The target is ribosomal RNA large subunit methyltransferase H from Acidobacteriota.

Target sequence: MRIRLIGEGKTKGLQLRALEADYKARIERFTDVVVEEAPPDRAATGSSRGGSGEKVSSAERRLLEKVSGSYKVFLDAGGREWTSEEFARWLGGQALRGTRELAFLVGGPQGFSAAFKKQADLLLALSRMTLTRDWARALLLEQIYRGFTILRGYPYAK

Starting minibinder: GEEEAEFLLSEDYEEVARTLSEAAFLDFARRVLRFFREGRFSERQARIAEARLQELSERLERKAANQ

Modelled complex:
Amino acid sequence: MRIRLIGEGKTKGLQLRALEADYKARIERFTDVVVEEAPPDRAATGSSRGGSGEKVSSAERRLLEKVSGSYKVFLDAGGREWTSEEFARWLGGQALRGTRELAFLVGGPQGFSAAFKKQADLLLALSRMTLTRDWARALLLEQIYRGFTILRGYPYAK
Amino acid sequence: GEEEAEFLLSEDYEEVARTLSEAAFLDFARRVLRFFREGRFSERQARIAEARLQELSERLERKAANQ
């Protein structure tokens, strides 16, 4: 099973990139990991608020094409809230089902459109608190790593 | 509880700010991320936590640029 993480825009700052690289390397001991960035979605800046949001943007459509063969997890504050043990059980369940790729998508400051969220296989809430997208990526990687340590019975030192 | 979060954002933060090394930052950042994941911050503490992570990251980047 491969993990794909796609975040809007590039991670800025050397130390944040180092933190992401550290968790990516830790996860790679369990499974394949790809961390990517997508261009910012300019259409999500609040223009054209008239319609119900029945269509995904061009940027959102390109993301869907990129992950069309994947189990799609979108980060959303209103999504499923799990304990670390519940998340680990879900990860193990995906591996048992033969899921080839889990794609985790981290949106920009405006989040994802309602139409785009309908395309998710799972909406996931990392925490109740709002983080910037850059720190949300780091938190997601930490949670994935912790999930694998629970599944394999490995100690997760501080 | 909230006392542990306050200690992390005050005492532990100050030690990291004094040491100002990449290793100390990564250790602190991992602990902060765990508190986020476990829902151990109030909303105000969460904003402080993110601001302190950002500040330390920027200071370390400036330190590296001056070497």
């Amino acid at each position: 099973m491969r993990i794909r993480l796609i975040g809007e825009g590039k991670t800025k700052g050397l130390q944040l990139r180092a933190l992401e690289a550290d968790y990516k390397a830790r996860i790679e001991r369990f499974t394949d990991v790809v961390v990517e960035e997508a261009p910012p979605d300019r259409a999500a800046t609040g223009s054209s608020r008239g319609g119900s949001g029945e269509k995904v943007s061009s940027a959102e459509r390109r993301l869907l094409e990129k992950v069309s063969g994947s189990y799609k997890v979108f980060l959303d504050a209103g999504g499923r809230e799990w304990t670390s043990e519940e998340f680990a059980r879900w990860l193990g369940g995906q591996a048992l089902r033969g899921t080839r790729e889990l794609a985790f998508l981290v949106g920009g400051p405006q989040g994802f459109s309602a139409a785009f969220k309908k395309q998710a296989d799972l909406l996931l809430a990392l925490s109740r608190m709002t983080l910037t997208r850059d720190w949300a990526r780091a938190l997601l990687l930490e949670q994935i790593y912790r999930g694998f340590t629970i599944l394999r019975g490995y100690p997760y030192a501080k | 509880g909230e006392e542990e979060a306050e200690f992390l954002l005050s005492e532990d933060y100050e030690e990291v700010a004094r040491t100002l090394s990449e290793a100390a930052f990564l250790d602190f950042a991992r602990r902060v991320l765990r508190f986020f994941r476990e829902g151990r911050f109030s909303e105000r503490q969460a904003r402080i936590a993110e601001a302190r992570l950002q500040e330390l990251s920027e200071r370390l980047e400036r330190k590296a640029a001056n070497q």

Every structure and binding effect described here is a computed prediction, not a measurement.

## Step 1: Leu33 and Leu53

What does L33K + L53Y do to the starting design?

Result: The pair is predicted to weaken binding. Originally, binder Leu33 rests against target Ala138 and Leu139, and binder Leu53 against target Trp135. The variant has no reliable pose. Burying a charged lysine could be costly, but the tyrosine may also contribute.

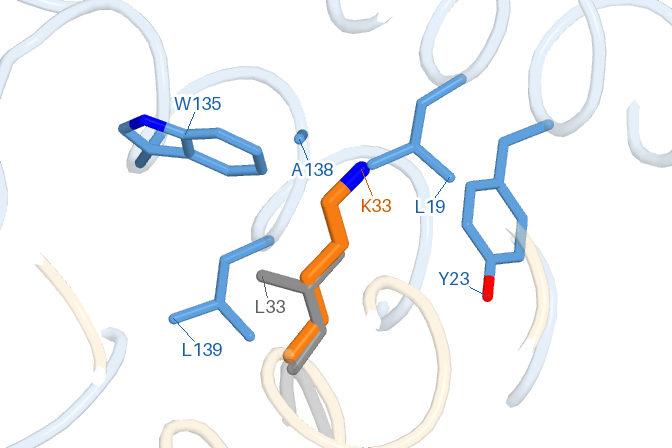
L33K laid onto the earlier pose near target Ala138 and Leu139, with the old side chain gray, the new one orange and target residues blue. Throughout, dashed lines are the polar contacts of just the one model drawn; the text counts only contacts that most of the models share.

## Step 2: Arg30 and Glu50

How does R30D + E50N fare?

Result: Predicted binding stays about the same. Binder Asp30 trades arginine's salt bridge to target Asp22 for one to Arg26, and hydrogen-bonds to Tyr23. Binder Asn50 loses contact with target Thr132 and Trp135 but bonds to Thr130's backbone. Gains may offset losses, and neither mutation is kept.

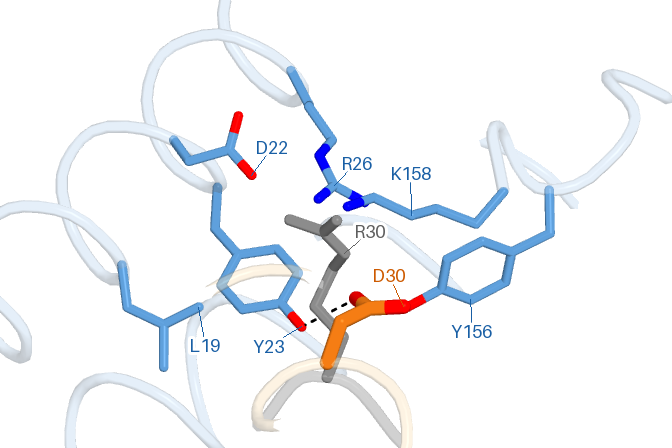
R30D beside target Asp22, Tyr23 and Arg26.

## Step 3: Glu61

What happens with E61D, in the binder's third helix?

Result: This mutation is predicted to strengthen binding greatly. Glu61 simply lies against target Leu14, whereas the shorter Asp61 also touches Gly13 and hydrogen-bonds to the backbone of Leu14 and Gln15. Its carboxylate probably caps the start of that helix, where backbone NH groups need partners. Binder Gln54 also gains a hydrogen bond to target Trp135. This becomes the running best.

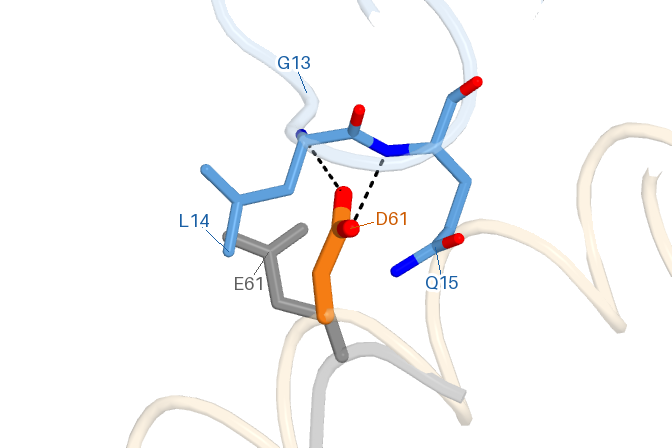
E61D beside target Gly13, Leu14 and Gln15.

## Step 4: Leu33 and Asp61

Where does L33M + D61N take the running best?

Result: Binding is predicted to weaken sharply, and the pair is dropped. No dependable pose emerges. Asparagine removes the charge facing the target's helix start, while methionine replaces a branched leucine nestled among target Tyr23, Ala138, Leu139 and Glu142. Either could be responsible.

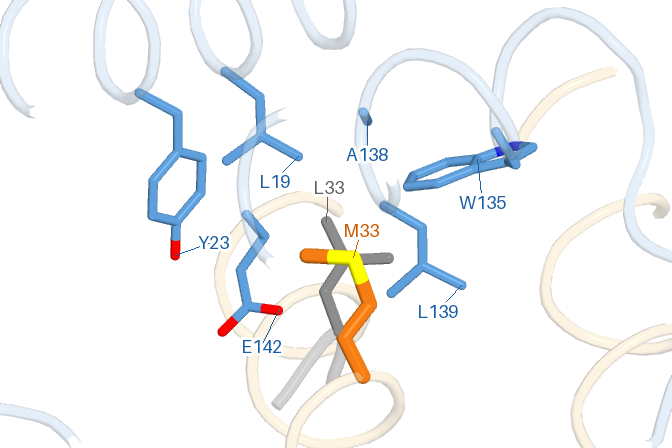
L33M with target Tyr23, Ala138, Leu139 and Glu142.

## Step 5: Phe36 and Glu43

What about F36M + E43L?

Result: Together they are predicted to weaken binding, so both are discarded. Binder Phe36 touches target Leu131 and Leu139, but Met36 reaches only Leu131. Binder Leu43 meets target Met129 just as glutamate does. Reduced hydrophobic packing at 36 is a plausible cause, though untested alone.

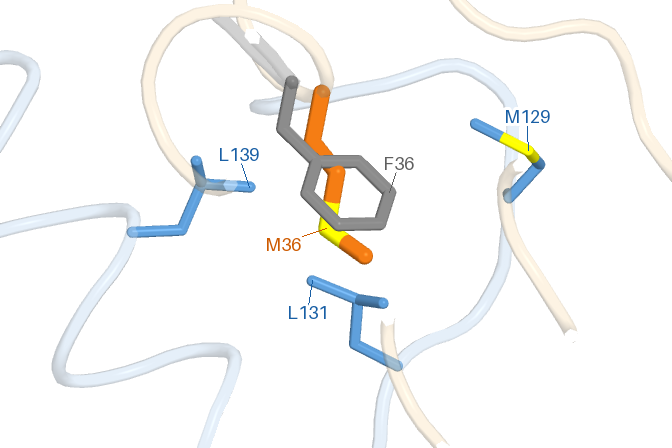
F36M near target Met129, Leu131 and Leu139.

## Step 6: Leu26 and Arg37

What comes of L26F + R37W, both in the second helix?

Result: The combination is predicted to strengthen binding. Binder Phe26 keeps leucine's contacts with target Ala18 and Leu19 and adds Asp22. Binder Trp37 gives up a salt bridge to target Glu142 and a hydrogen bond to Ser84, but escapes the like charge of Arg146. It settles among target Thr83, Phe87, Leu126 and Leu139, hydrogen-bonding to Gln143 and Trp82's backbone.

Meanwhile, binder Arg30 leaves target Asp22 and Tyr23 for Tyr156 and Ala157. The larger rings probably bury more surface, though neither can take sole credit. Both join Asp61 in the running best.

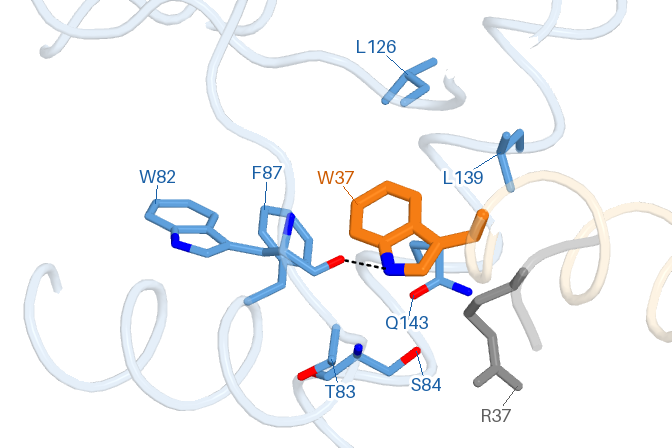
R37W among target Trp82, Thr83, Phe87, Leu126, Leu139 and Gln143.

## Step 7: Glu38

How does the binder respond to E38D?

Result: It is predicted to weaken binding substantially and is set aside. Glu38 has no lasting target contact, Asp38 only grazes target Ser84, and binder Phe36 loses target Met129. These small shifts hardly explain the drop, although aspartate's poorer fit in helices may contribute.

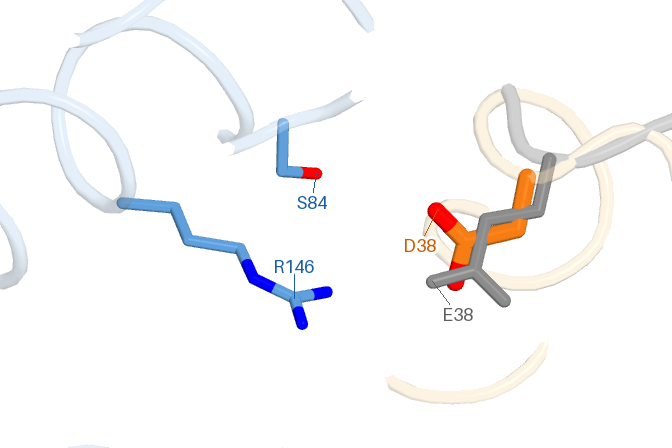
E38D near target Ser84 and Arg146.

## Step 8: Ala29

What is the effect of A29L?

Result: A large weakening of binding is predicted, so alanine stays. Binder Ala29 just brushes target Leu19, and the leucine variant yields no trustworthy pose. The space may be too tight for a larger side chain.

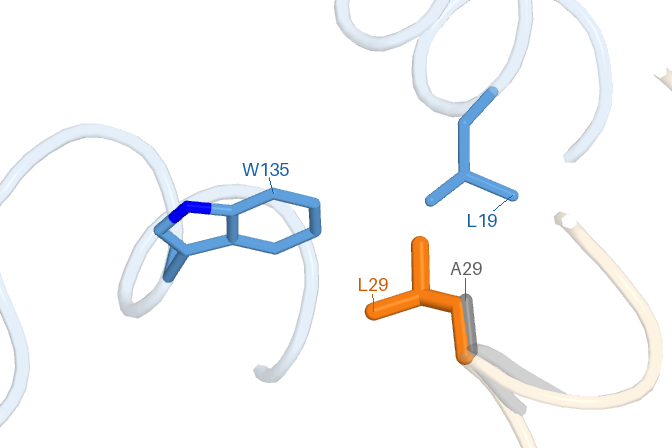
A29L laid onto the earlier pose, near target Leu19 and Trp135.

## Step 9: Arg30

What follows from R30G?

Result: Predicted binding is essentially unchanged, and the mutation is not kept. Binder Arg30 lies against target Tyr156 and Ala157 and bonds to Lys158's backbone, but sits near positively charged Arg146. Glycine makes only glancing contacts. Relief from repulsion, plus a new hydrogen bond from binder Glu38 to target Ser84, may balance the loss.

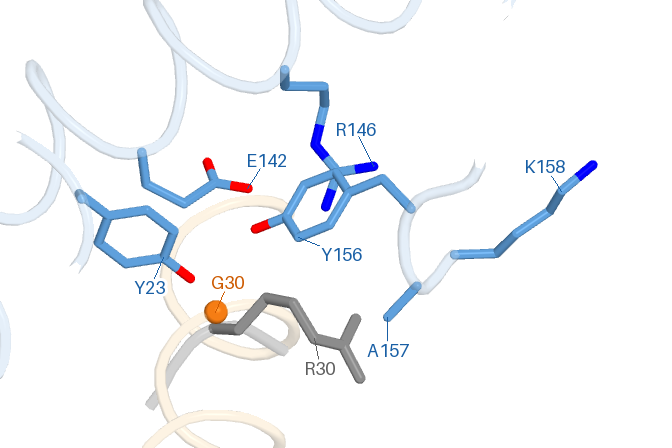
R30G near target Arg146, Tyr156, Ala157 and Lys158.

## Step 10: Gln54

How does Q54T compare with the running best?

Result: It leaves predicted binding about level. Like the binder's glutamine, threonine hydrogen-bonds to target Trp135, suggesting that either polar group can serve. Gln54 remains.

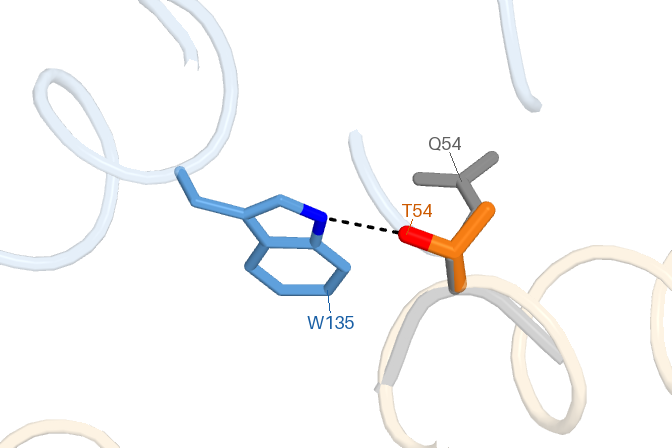
Q54T beside target Trp135.

## Step 11: Phe36 and Glu38

What does F36L + E38D do?

Result: These mutations are predicted to weaken binding and are not adopted. Binder Phe36 contacts target Ser127, Met129 and Leu131, with a backbone hydrogen bond to Ser127; Leu36 scarcely reaches Ser127. Binder Asp38 now hydrogen-bonds to target Ser84, which may be why the pair costs less than E38D alone. The drop therefore cannot be pinned on leucine.

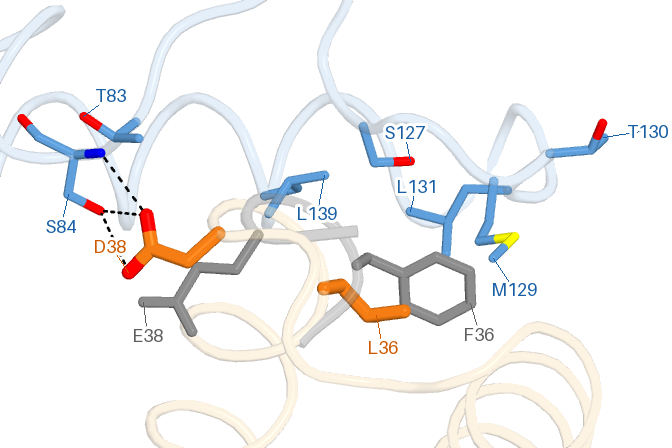
F36L + E38D near target Ser84, Ser127, Met129 and Leu131.

## Step 12: Thr19 and Glu22

Where does T19A + E22Q lead?

Result: Little changes in predicted binding, and the running best stands. Binder position 19, in the first helix, has no consistent target contact either way. Binder Gln22 turns a faint touch on target Gln15 into a hydrogen bond, perhaps worth little where water can compete.

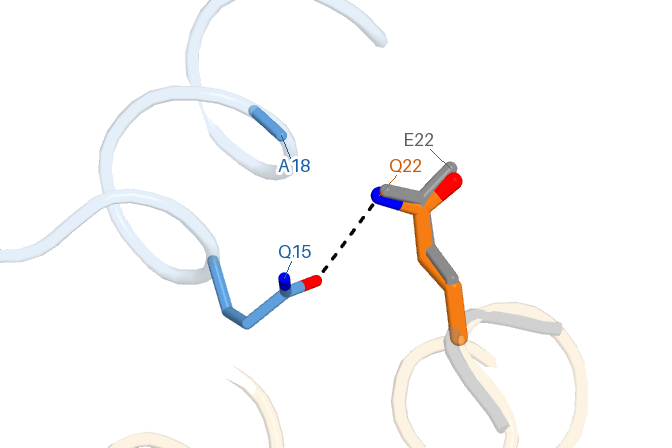
E22Q beside target Gln15 and Ala18.

## Step 13: Phe25

What happens with F25S?

Result: The mutation is predicted to weaken binding severely and is discarded. Binder Phe25 lies against target Gln15 and Trp135, while the serine variant has no reliable pose. A small polar side chain probably leaves a gap where the ring was.

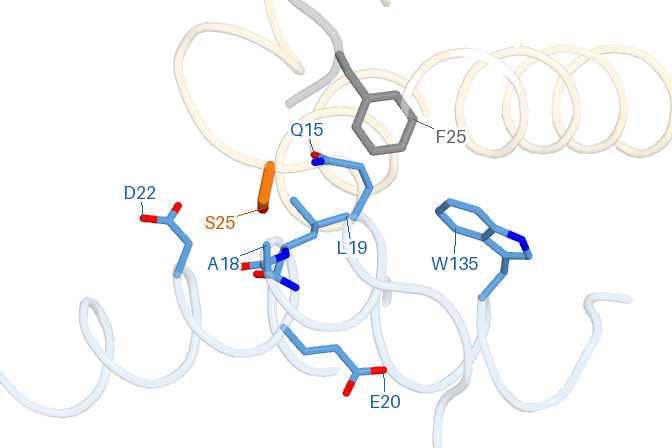
F25S laid onto the earlier pose, near target Gln15 and Trp135.

## Step 14: Gln54

How does Q54L fare?

Result: Leucine is predicted to weaken binding, so glutamine stays. Binder Leu54 cannot hydrogen-bond to target Trp135 and hardly meets it. Binder Glu50 also loses Trp135, and binder Phe36 loses target Met129. Since threonine keeps the bond and is tolerated, polarity seems to matter more than length.

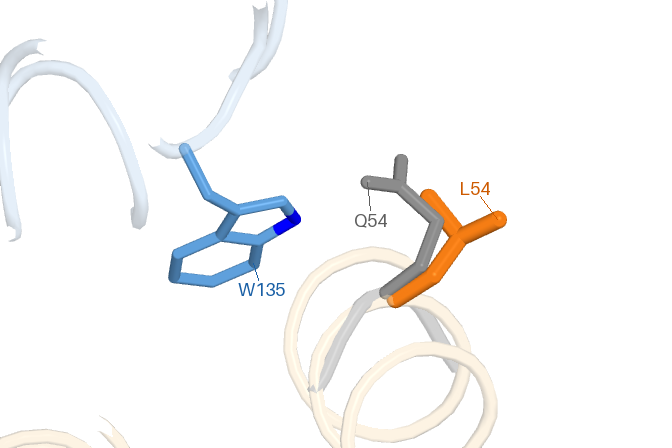
Q54L beside target Trp135.

## Step 15: Leu33

What is the outcome of L33Y?

Result: Binding is predicted to weaken greatly, and leucine is retained. The binder adopts a different pose, with its residue 33 leaving target Ala138 and Leu139 for Gly92, Leu96 and Leu151. Tyrosine may be too bulky or polar for the original site.

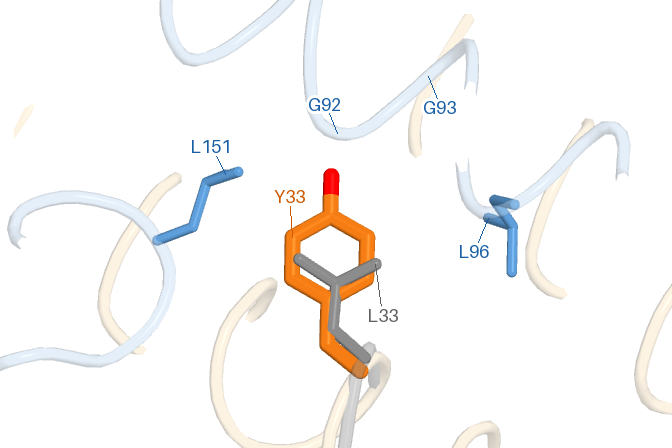
L33Y near target Gly92, Leu96 and Leu151, with the old binder laid onto the new pose.

## Step 16: Glu50 and Leu53

What comes of E50L + L53Q?

Result: The pair is predicted to weaken binding by a wide margin and is dropped. Both new binder residues still touch target Trp135, but Leu50 loses target Leu131 and the hydrogen bonds to Thr132, while Gln53 puts a polar group against the ring. Asn50 also loses Thr132 in step 2 without a net penalty, so those bonds alone may not explain the decline.

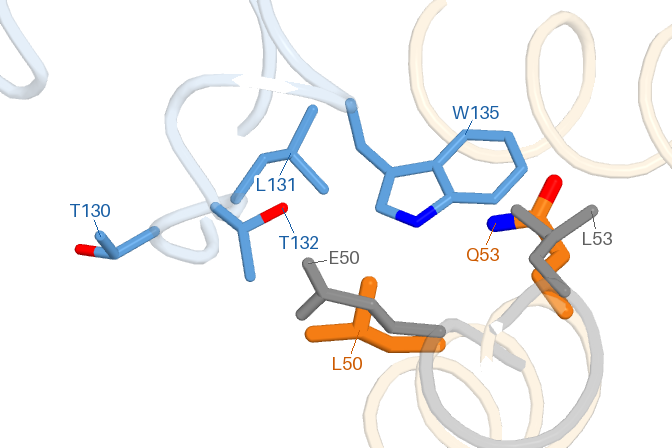
E50L + L53Q near target Leu131, Thr132 and Trp135.

## What this target wants

The best design, from step 6, carries L26F + R37W + E61D and is predicted to bind far more strongly than the start.

Final sequence: GEEEAEFLLSEDYEEVARTLSEAAFFDFARRVLRFFWEGRFSERQARIAEARLQELSERLDRKAANQ

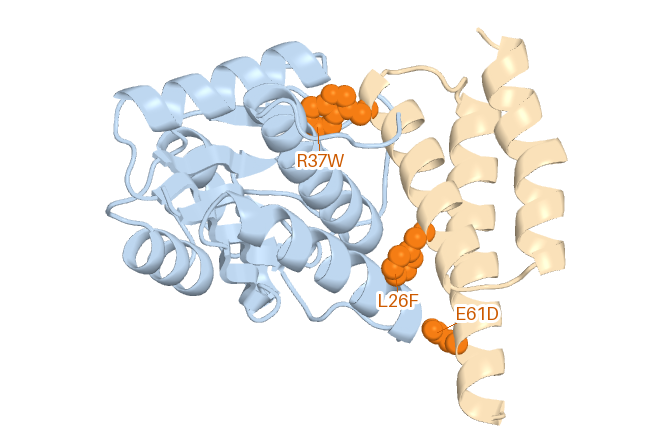
The final complex, with the target pale blue, the binder pale orange and side chains that differ from the start as orange spheres.

The predictions favor a hydrophobic face on the binder's second helix: Phe25 against target Trp135, Leu33 against Ala138 and Leu139, and Phe36 against Met129 and Leu131. As a pair, Phe26 and Trp37 extend that face toward target Asp22 and the pocket around Phe87.

On the binder's third helix, they favor aspartate at 61 facing the backbone of target Leu14 and Gln15, and glutamine or threonine at 54 to bond with Trp135. A polar residue at 50 with leucine at 53 also fares better than the reverse arrangement.

Binder positions 19, 22 and 30 appear tolerant of the changes tried. The predictions argue against added bulk at 29, tyrosine at 33, serine at 25, aspartate at 38 and leucine at 54.